User: The target is the ribonuclease P protein component from Hydrogenedentes bacterium: MPGPQAFPRHERLTRKRDFETAFKSGRRSVGSAFICYVARRESQGRKFGFAVSRKVGTAVIRNRVKRYLREFFRTHRAQIDDDTHIVVVARPAAANAGYDQCVREMRRLLGEVEVMHG

The starting nanobody, numbered sequentially, is: QVQLVESGGGLVQAGDSLTLSCAASGRTSNIIRMGWFRQHPGKEREFVASILWDPDFTYYADSVKGRFTISRDDVKNMVYLQMNSLKPEDTAVYYCAAEDPSVGPRRPGEFDYWGQGTQVTVSS

In silico complex, binder last:
């Protein structure tokens, strides 16, 4: 339970409208396991959302993928620009990705759209 | 290459319903998202709806929420737009669009493939 970098509730992208904005107008970076849609949202804060549909796999698999993405953002959020909304779409190949693969790909994808630093 | 063909457009009365269909063919295995846009005379295309795979990941423009429903048949590579309670302001050319992540970087707001469009006209 003790985690000094818990994934804060205010950094969760929860509103369907904000997902819509990221999909509609966000910059896209594409990997084998994930796609990132990144939208600049002035004065809206840094927020992260996940789209892990049932095409990725069973509920167990989908929950594991979500857990990996939450852990990635929990531990790397300080390196991500403020006022940026990031939506991560999991591709079917995410079902077979381990955590280290998730981290490597996520760092590359966010670097490609120039929202991760440090 | 992917080809998108819309069908189901036409002339209807205000309050009517209409279903648009979009068939995707060609190299469709990498399509991850499909959607509908529309273009009113003299205006830029505007977003209507999009879908990843299932109802949990469907998204709508405010102007159509509650009236329009997007759905997808992954086996047939079909996307549908059920349009209920149509209004004269829904009159537009409707375009099917598909996102293929293998095509590379895209400009914000652009899908990678587009259909020719189908006219929907709603008379008062």
């Amino acid at each position: 339970m003790p985690g000094p970098q818990a994934f804060p509730r205010h950094e969760r992208l929860t509103r369907k409208r904000d997902f819509e904005t990221a999909f509609k107008s966000g910059r896209r970076s594409v990997g084998s396991a994930f796609i990132c849609y990144v939208a600049r949202r002035e004065s809206q804060g840094r927020k992260f959302g996940f789209a892990v549909s049932r095409k990725v796999g069973t509920a167990v698999i989908r929950n594991r993928v979500k857990r990996y993405l939450r852990e990635f953002f929990r531990t790397h959020r300080a390196q991500i620009d403020d006022d940026t909304h990031i939506v991560v779409v999991a591709r079917p190949a995410a079902a077979n990705a381990g955590y280290d693969q998730c981290v490597r790909e996520m760092r590359r994808l966010l670097g490609e759209v120039e929202v991760m630093h440090g | 290459q992917v080809q998108l063909v819309e069908s189901g457009g036409g002339l209807v009365q205000a309050g009517d319903s209409l279903t648009l269909s979009c068939a995707a063919s060609g190299r469709t295995s990498n399509i991850i998202r499909m959607g509908w846009f529309r273009q009113h005379p003299g205006k830029e295309r505007e977003f209507v709806a999009s879908i990843l795979w299932d109802p949990d990941f469907t998204y709508y423009a405010d102007s159509v929420k509650g009236r329009f429903t997007i759905s997808r048949d992954d086996v047939k590579n079909m996307v549908y737009l059920q349009m209920n309670s149509l209004k004269p302001e829904d009159t537009a050319v409707y375009y099917c669009a598909a996102e293929d992540p293998s095509v590379g970087p895209r400009r914000p707001g652009e899908f990678d493939y587009w259909g020719q469009g189908t006219q929907v006209t709603v008379s008062s």

Expert: All structures and binding effects here are computed rather than measured, so experiments might show something different.

User: Give a verdict on binder changes D56Q+G104D+R106D: tighter, looser, or the same binding?

Expert: Much looser, as predicted. In the starting design, G104 in CDR3 makes a backbone hydrogen bond to target R28, while R106 only grazes that arginine and D56 in CDR2 grazes target K16. The variant has no reliable pose, so the cause is unclear. Adding acids near a basic residue is evidently no guarantee.

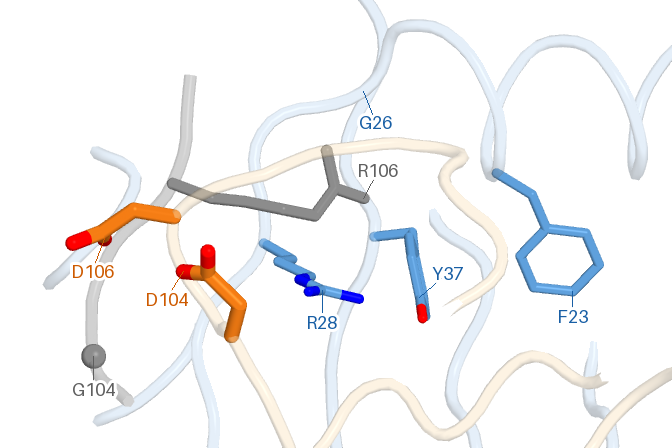
R106D and G104D near target F23, G26, R28 and Y37, with old side chains gray, new ones orange and target residues blue. Throughout, dashed lines are the polar contacts of just the one model drawn; the text follows the consensus of the predictions, so the two can differ.

User: Is L52K+P101V a worse binder than the incumbent, the best design so far?

Expert: Yes, it is predicted to bind far worse. Binder L52 rests against target V89, and P101 against target V30 and I35. The variant finds no dependable placement. Burying a lysine on this nonpolar surface could be costly, though the valine may also matter.

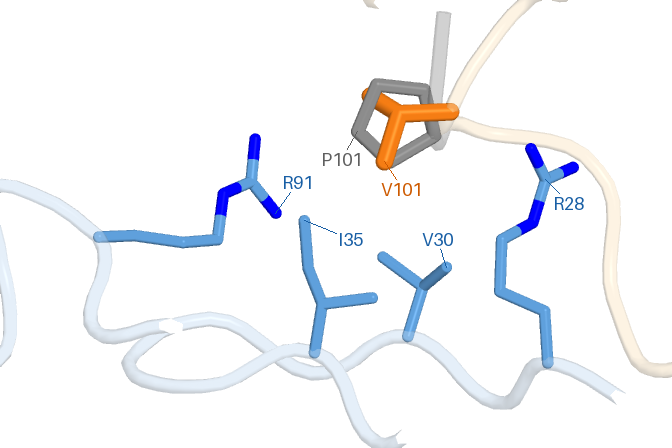
P101V near target R28, V30, I35 and R91.

User: Would P55A+P108A help or hurt the interaction?

Expert: Help, by the prediction, and this becomes the incumbent. Binder P108 lay against target S25. A108 instead sits on target G26 and Y37 and forms a backbone-to-backbone hydrogen bond with G26, plausibly using the amide hydrogen that proline lacks. Binder position 55 makes only glancing contact either way.

The pose also shifts: binder L52 reaches target F23, and the backbones of binder W53 and D54 bond to target K55 and S53, while some earlier CDR2 packing is lost. Neither change can take sole credit.

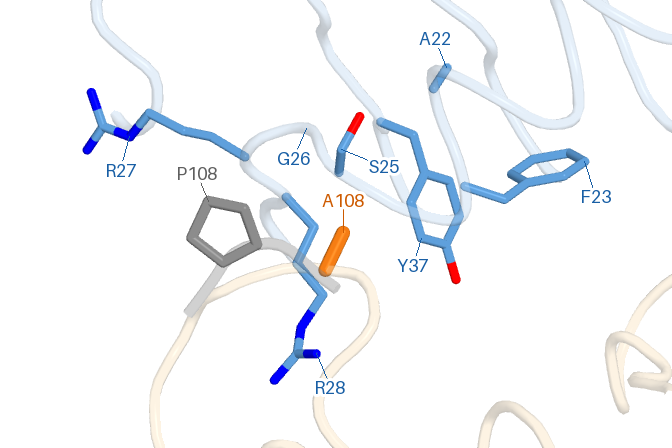
P108A near target F23, S25, G26, R28 and Y37.

User: Suppose I introduce Y59N+G109N. What happens to binding?

Expert: Predicted binding drops sharply. Binder Y59 covers E20, F23 and K24 on a target helix, whereas the small, polar asparagine reaches only E20. Binder N109 gains a hydrogen bond and packing with target K24 but gives up glycine's backbone bond with target F23. Losing both holds on F23 may explain the drop.

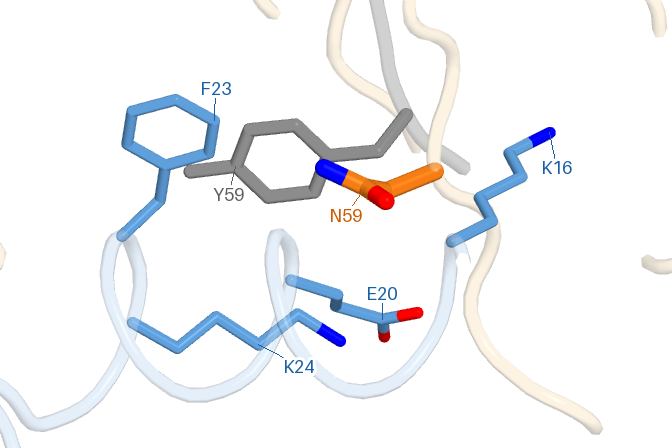
Y59N beside target K16, E20, F23 and K24.

User: What is the verdict on S29L+Y59F: tighter, looser, or the same?

Expert: The same, in the model, so the incumbent stays. Binder F59 covers the same target residues as tyrosine, suggesting that the hydroxyl is dispensable. In CDR1, S29 had no consistent contact, and leucine only brushes target R91.

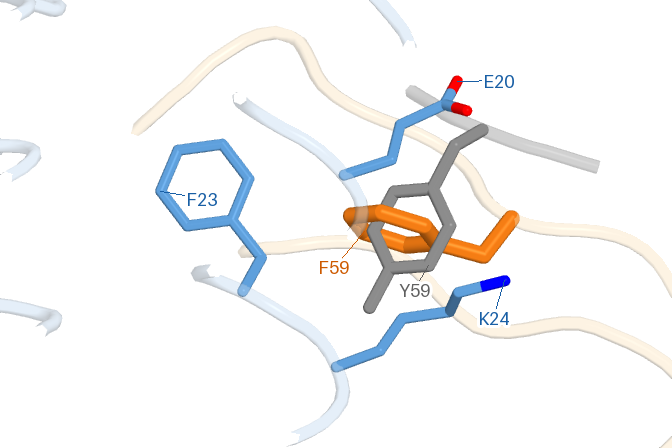
Y59F beside target E20, F23 and K24.

User: Does D54G+D56Y+Y59R bind worse than the incumbent?

Expert: Yes, far worse by prediction. Binder D54 forms a salt bridge with target R91, D56 touches target S53, and Y59 covers the helix. No trustworthy pose emerges afterwards. Removing two acids and adding an arginine may suit this basic target poorly, but the effects cannot be separated.

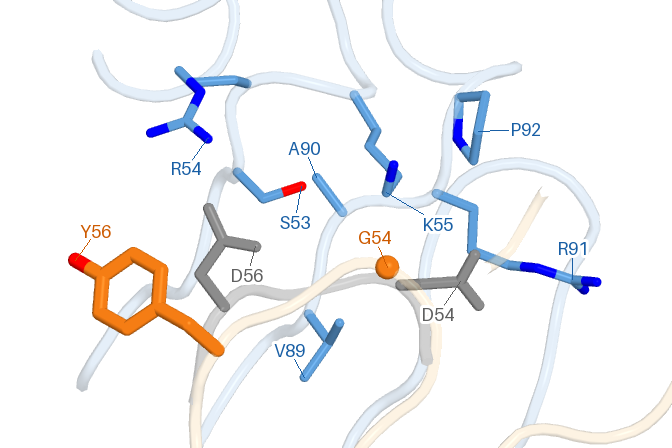
D54G and D56Y near target S53, R54, K55 and R91.

User: Does N30R+W53V+R107P help or hurt?

Expert: It is predicted to help, and all three changes carry forward. Binder V53 keeps tryptophan's backbone bond to target K55, so the large ring appears unnecessary, and position 30 stays out of steady contact. Binder P107 loses arginine's backbone bond to target R28, but R106 now lies against R28 despite their like charges, and binder P105 meets target E112. Proline may help by shaping CDR3.

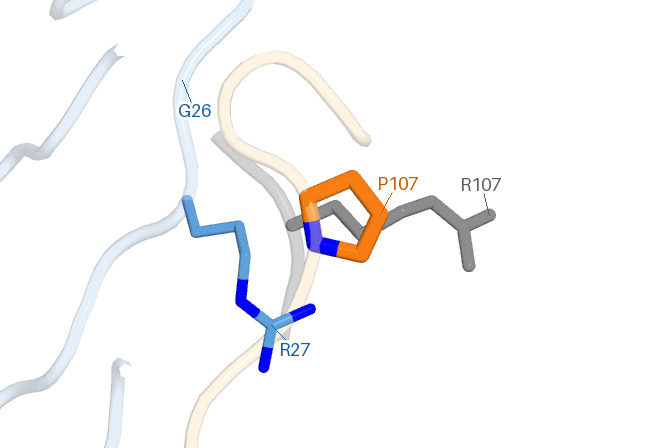
R107P beside target G26 and R27.

User: If I introduce L52I+V103T, what happens to binding?

Expert: Predicted binding increases, making this the incumbent. Binder I52 leans on target F23 just as leucine did, and position 103 has no lasting contact before or after. Binder Y59 even loses its contact with F23, so the contacts do not explain the gain.

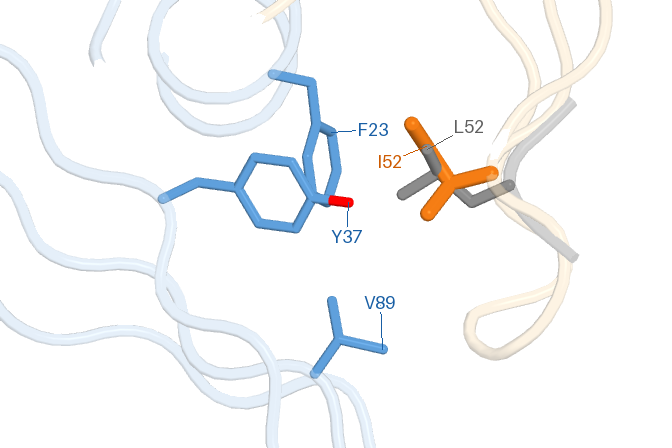
L52I near target F23, Y37 and V89.

User: Tighter, looser, or the same with R33F+G104D+G109Q?

Expert: Much looser, the model says. Binder R33 in CDR1 donates a hydrogen bond to the backbone of target F23. Phenylalanine cannot, and settles on target I35 and Y37. Binder Q109 picks up a bond to F23, while D104 only skims target S29. Elsewhere, binder D54 loses its bond to target S53 and its packing on R91. The new contacts apparently fail to make up for these losses.

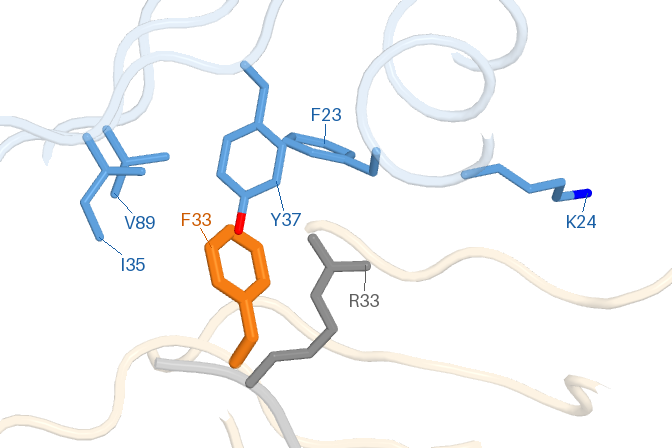
R33F near target F23, K24, I35 and Y37.

User: Is M34N+Y59M+P101S worse than the incumbent?

Expert: No, it is predicted to bind better and takes over. Binder M59 restores contact with target F23 while keeping E20 and K24, perhaps because its flexible, nonpolar chain adapts to the helix. S101 gives up proline's packing on target V30, but neighboring binder S102 gains a backbone bond to target R28. Binder position 34 makes no steady contact either way. The gain belongs to the three changes together.

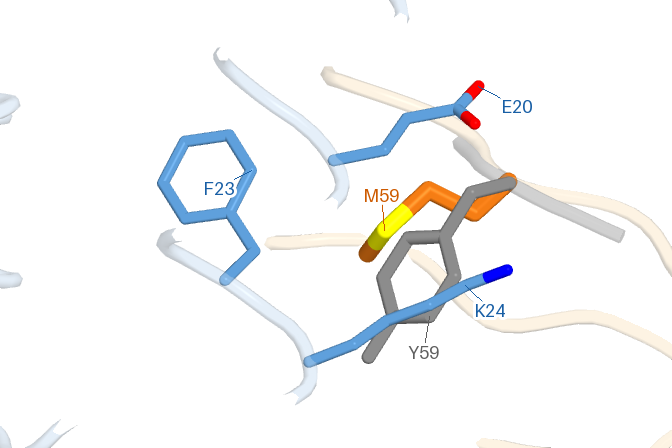
Y59M beside target E20, F23 and K24.

User: Would V53I+D56S help or hurt?

Expert: Neither, really, in the prediction, so the incumbent stands. Binder I53 preserves the backbone bond to target K55. S56 loses aspartate's salt bridge with K55, but binder framework residue R72 also stops crowding that lysine with positive charge. The two effects may cancel.

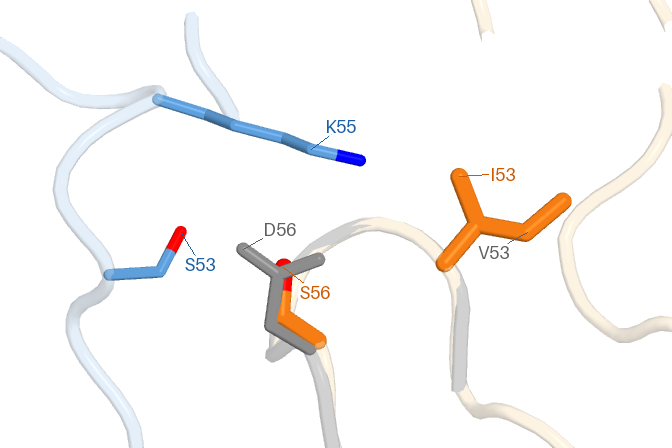
V53I and D56S near target S53 and K55.

User: Say I introduce I52Y+D54Y. What does binding do?

Expert: It is expected to decrease. Binder Y52 adds a hydrogen bond to the backbone of target F23 and reaches target Y37, but binder R33 and M59 lose their holds on F23. Y54 keeps the backbone bond to target S53 and trades the R91 salt bridge for contact with target K55 and P92. The bulkier rings seem to displace useful interactions.

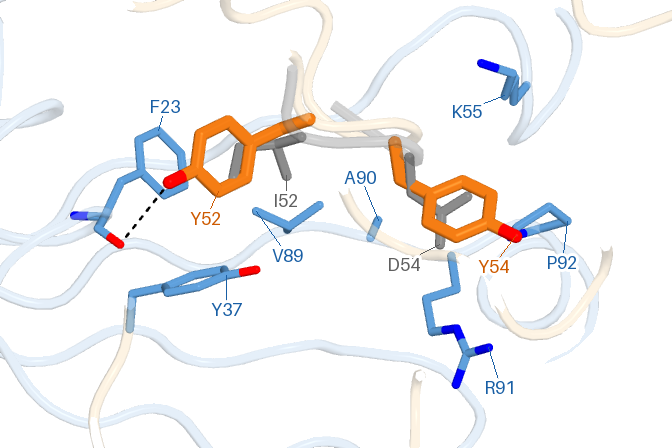
D54Y and I52Y near target F23, Y37, K55, R91 and P92.

User: Your verdict on F57Y+A108I: tighter, looser, or the same?

Expert: Looser, as modelled. Binder F57 spans target K16, F19, E20 and F23, while tyrosine here retains only E20 and F23. Binder I108 keeps the bond with target G26 and spreads along the target from F23 to R28. That broader contact does not rescue the variant, perhaps because isoleucine crowds a site suited to alanine.

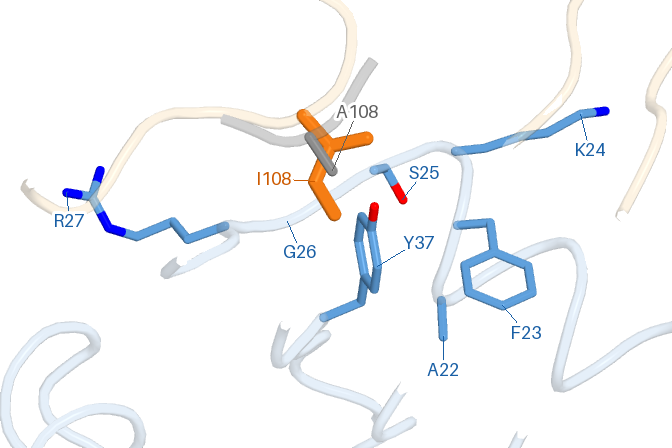
A108I near target F23, K24, S25, G26, R27 and Y37.

User: Is D54K+M59I a worse binder than the incumbent?

Expert: Yes, it is predicted to bind worse. Binder I59 touches the same helix residues as methionine. K54 keeps the backbone bond to target S53 but loses the salt bridge with target R91 and moves against P92. Reversing the charge beside an arginine is the likelier cause, although it is not tested alone.

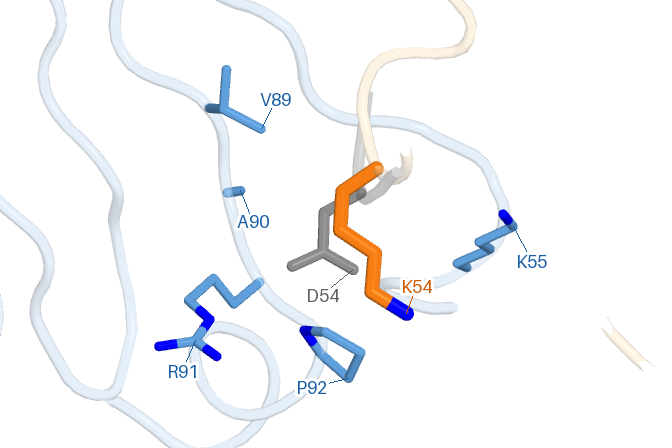
D54K near target K55, V89, R91 and P92.

User: Would V53I+F57D+A108P help or hurt?

Expert: Hurt, and the predicted loss is large. Binder I53 again keeps its bond to target K55. D57 retains only target F23 from phenylalanine's broad patch, and brings an acid toward target E20. Binder P108 loses the backbone bond with target G26 and the packing on R28 and Y37, which fits the idea that this position needs an amide hydrogen.

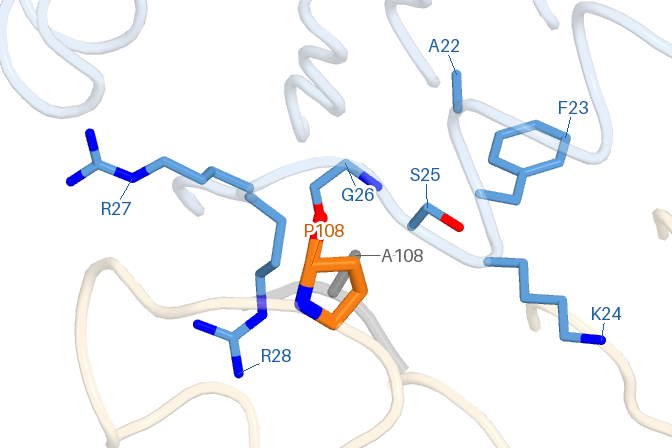
A108P near target F23, S25, G26, R27 and R28.

User: What happens to binding if I introduce R33Y+M59I+R106W?

Expert: It falls steeply in the prediction. Binder Y33 loses arginine's hydrogen bond to target F23, and I59 slips off F23 too. Binder W106 keeps the backbone bond with target R28 and removes a like-charge pairing, but no longer lies against that residue. Binder E99 and T103 gain R28 contacts, yet the weakened grip on F23 may outweigh them.

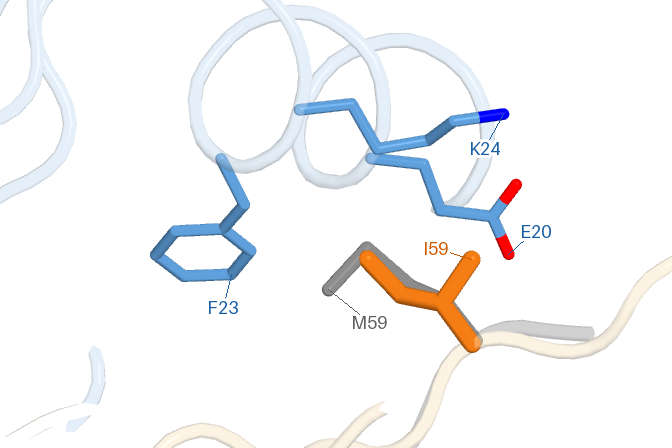
M59I beside target E20, F23 and K24.

User: Is D54G+F57Y+P107L tighter, looser, or the same?

Expert: It is computed to be far looser. Binder Y57 keeps the whole helix patch this time and adds a bond to the backbone of target K16, while L107, like proline, only grazes the target. Binder G54 still bonds to target S53 but has no side chain for R91, and binder A108 loses its packing on target G26. The missing salt bridge is again a suspect.

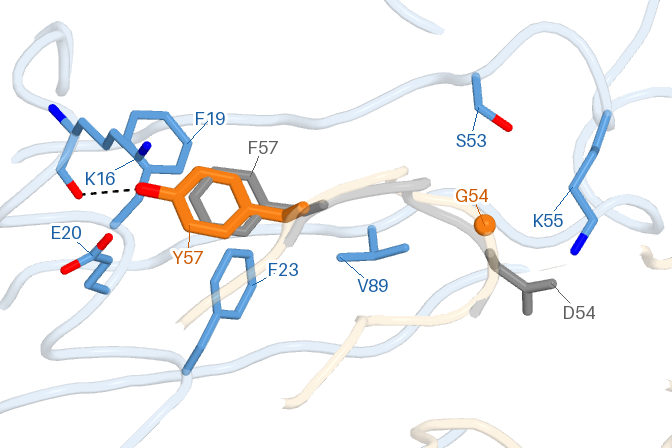
F57Y and D54G near target K16, F19, E20, F23, S53 and K55.

User: Does S101A+P107Y bind worse than the incumbent?

Expert: No, predicted binding is about the same, and the incumbent remains. Binder A101, like serine, makes only light contact. Y107 gains packing on target R27, perhaps offsetting the loss of binder G104's bond to target R28 and A108's packing on target G26.

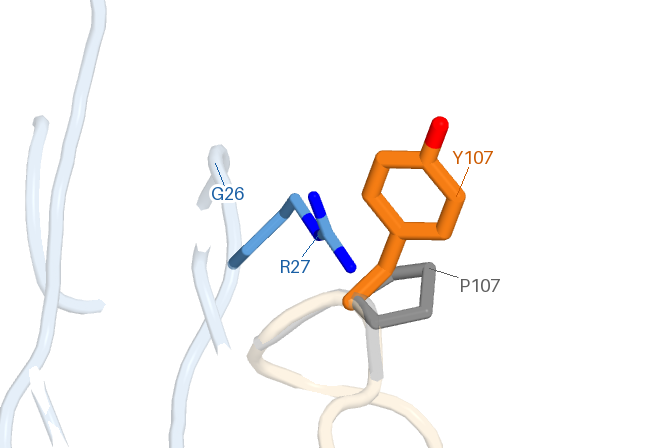
P107Y beside target G26 and R27.

User: Which design is best overall, and what does this target want?

Expert: The best combines P55A+P108A, N30R+W53V+R107P, L52I+V103T and M34N+Y59M+P101S. It has a confidently modelled interface and is predicted to bind far better than the start: QVQLVESGGGLVQAGDSLTLSCAASGRTSRIIRNGWFRQHPGKEREFVASIIVDADFTMYADSVKGRFTISRDDVKNMVYLQMNSLKPEDTAVYYCAAEDSSTGPRPAGEFDYWGQGTQVTVSS

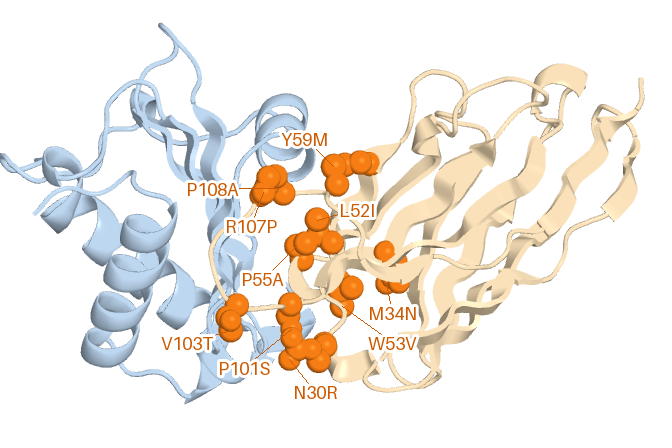
The final complex, with the target pale blue, the binder pale orange and side chains that differ from the start as orange spheres.

The predictions favor a binder that holds three regions, though each preference is inferred from grouped changes.

Around target F23, they favor nonpolar side chains: binder I52, F57 and M59, with an aromatic ring also workable at 59. Binder R33 adds a hydrogen bond to the backbone of F23.

At target R91 and K55, they favor acids. Every variant replacing binder D54 fares worse. Binder D56 and D74 pair with K55, although D56 appears replaceable, and binder position 53 seems to contribute mainly its backbone.

Along target G26 to R28, they favor CDR3 backbone hydrogen bonds, a salt bridge from binder E99 to R28, and a small residue with an amide hydrogen at binder 108.

They argue against proline or isoleucine at binder 108, aromatics at 33, lysine or tyrosine at 52, and tyrosine or aspartate at 57. Asparagine, arginine or isoleucine at 59 and replacements of binder G104 or G109 also appear only in variants predicted to bind worse. Extra bulk that adds contacts while displacing existing ones tends to lose.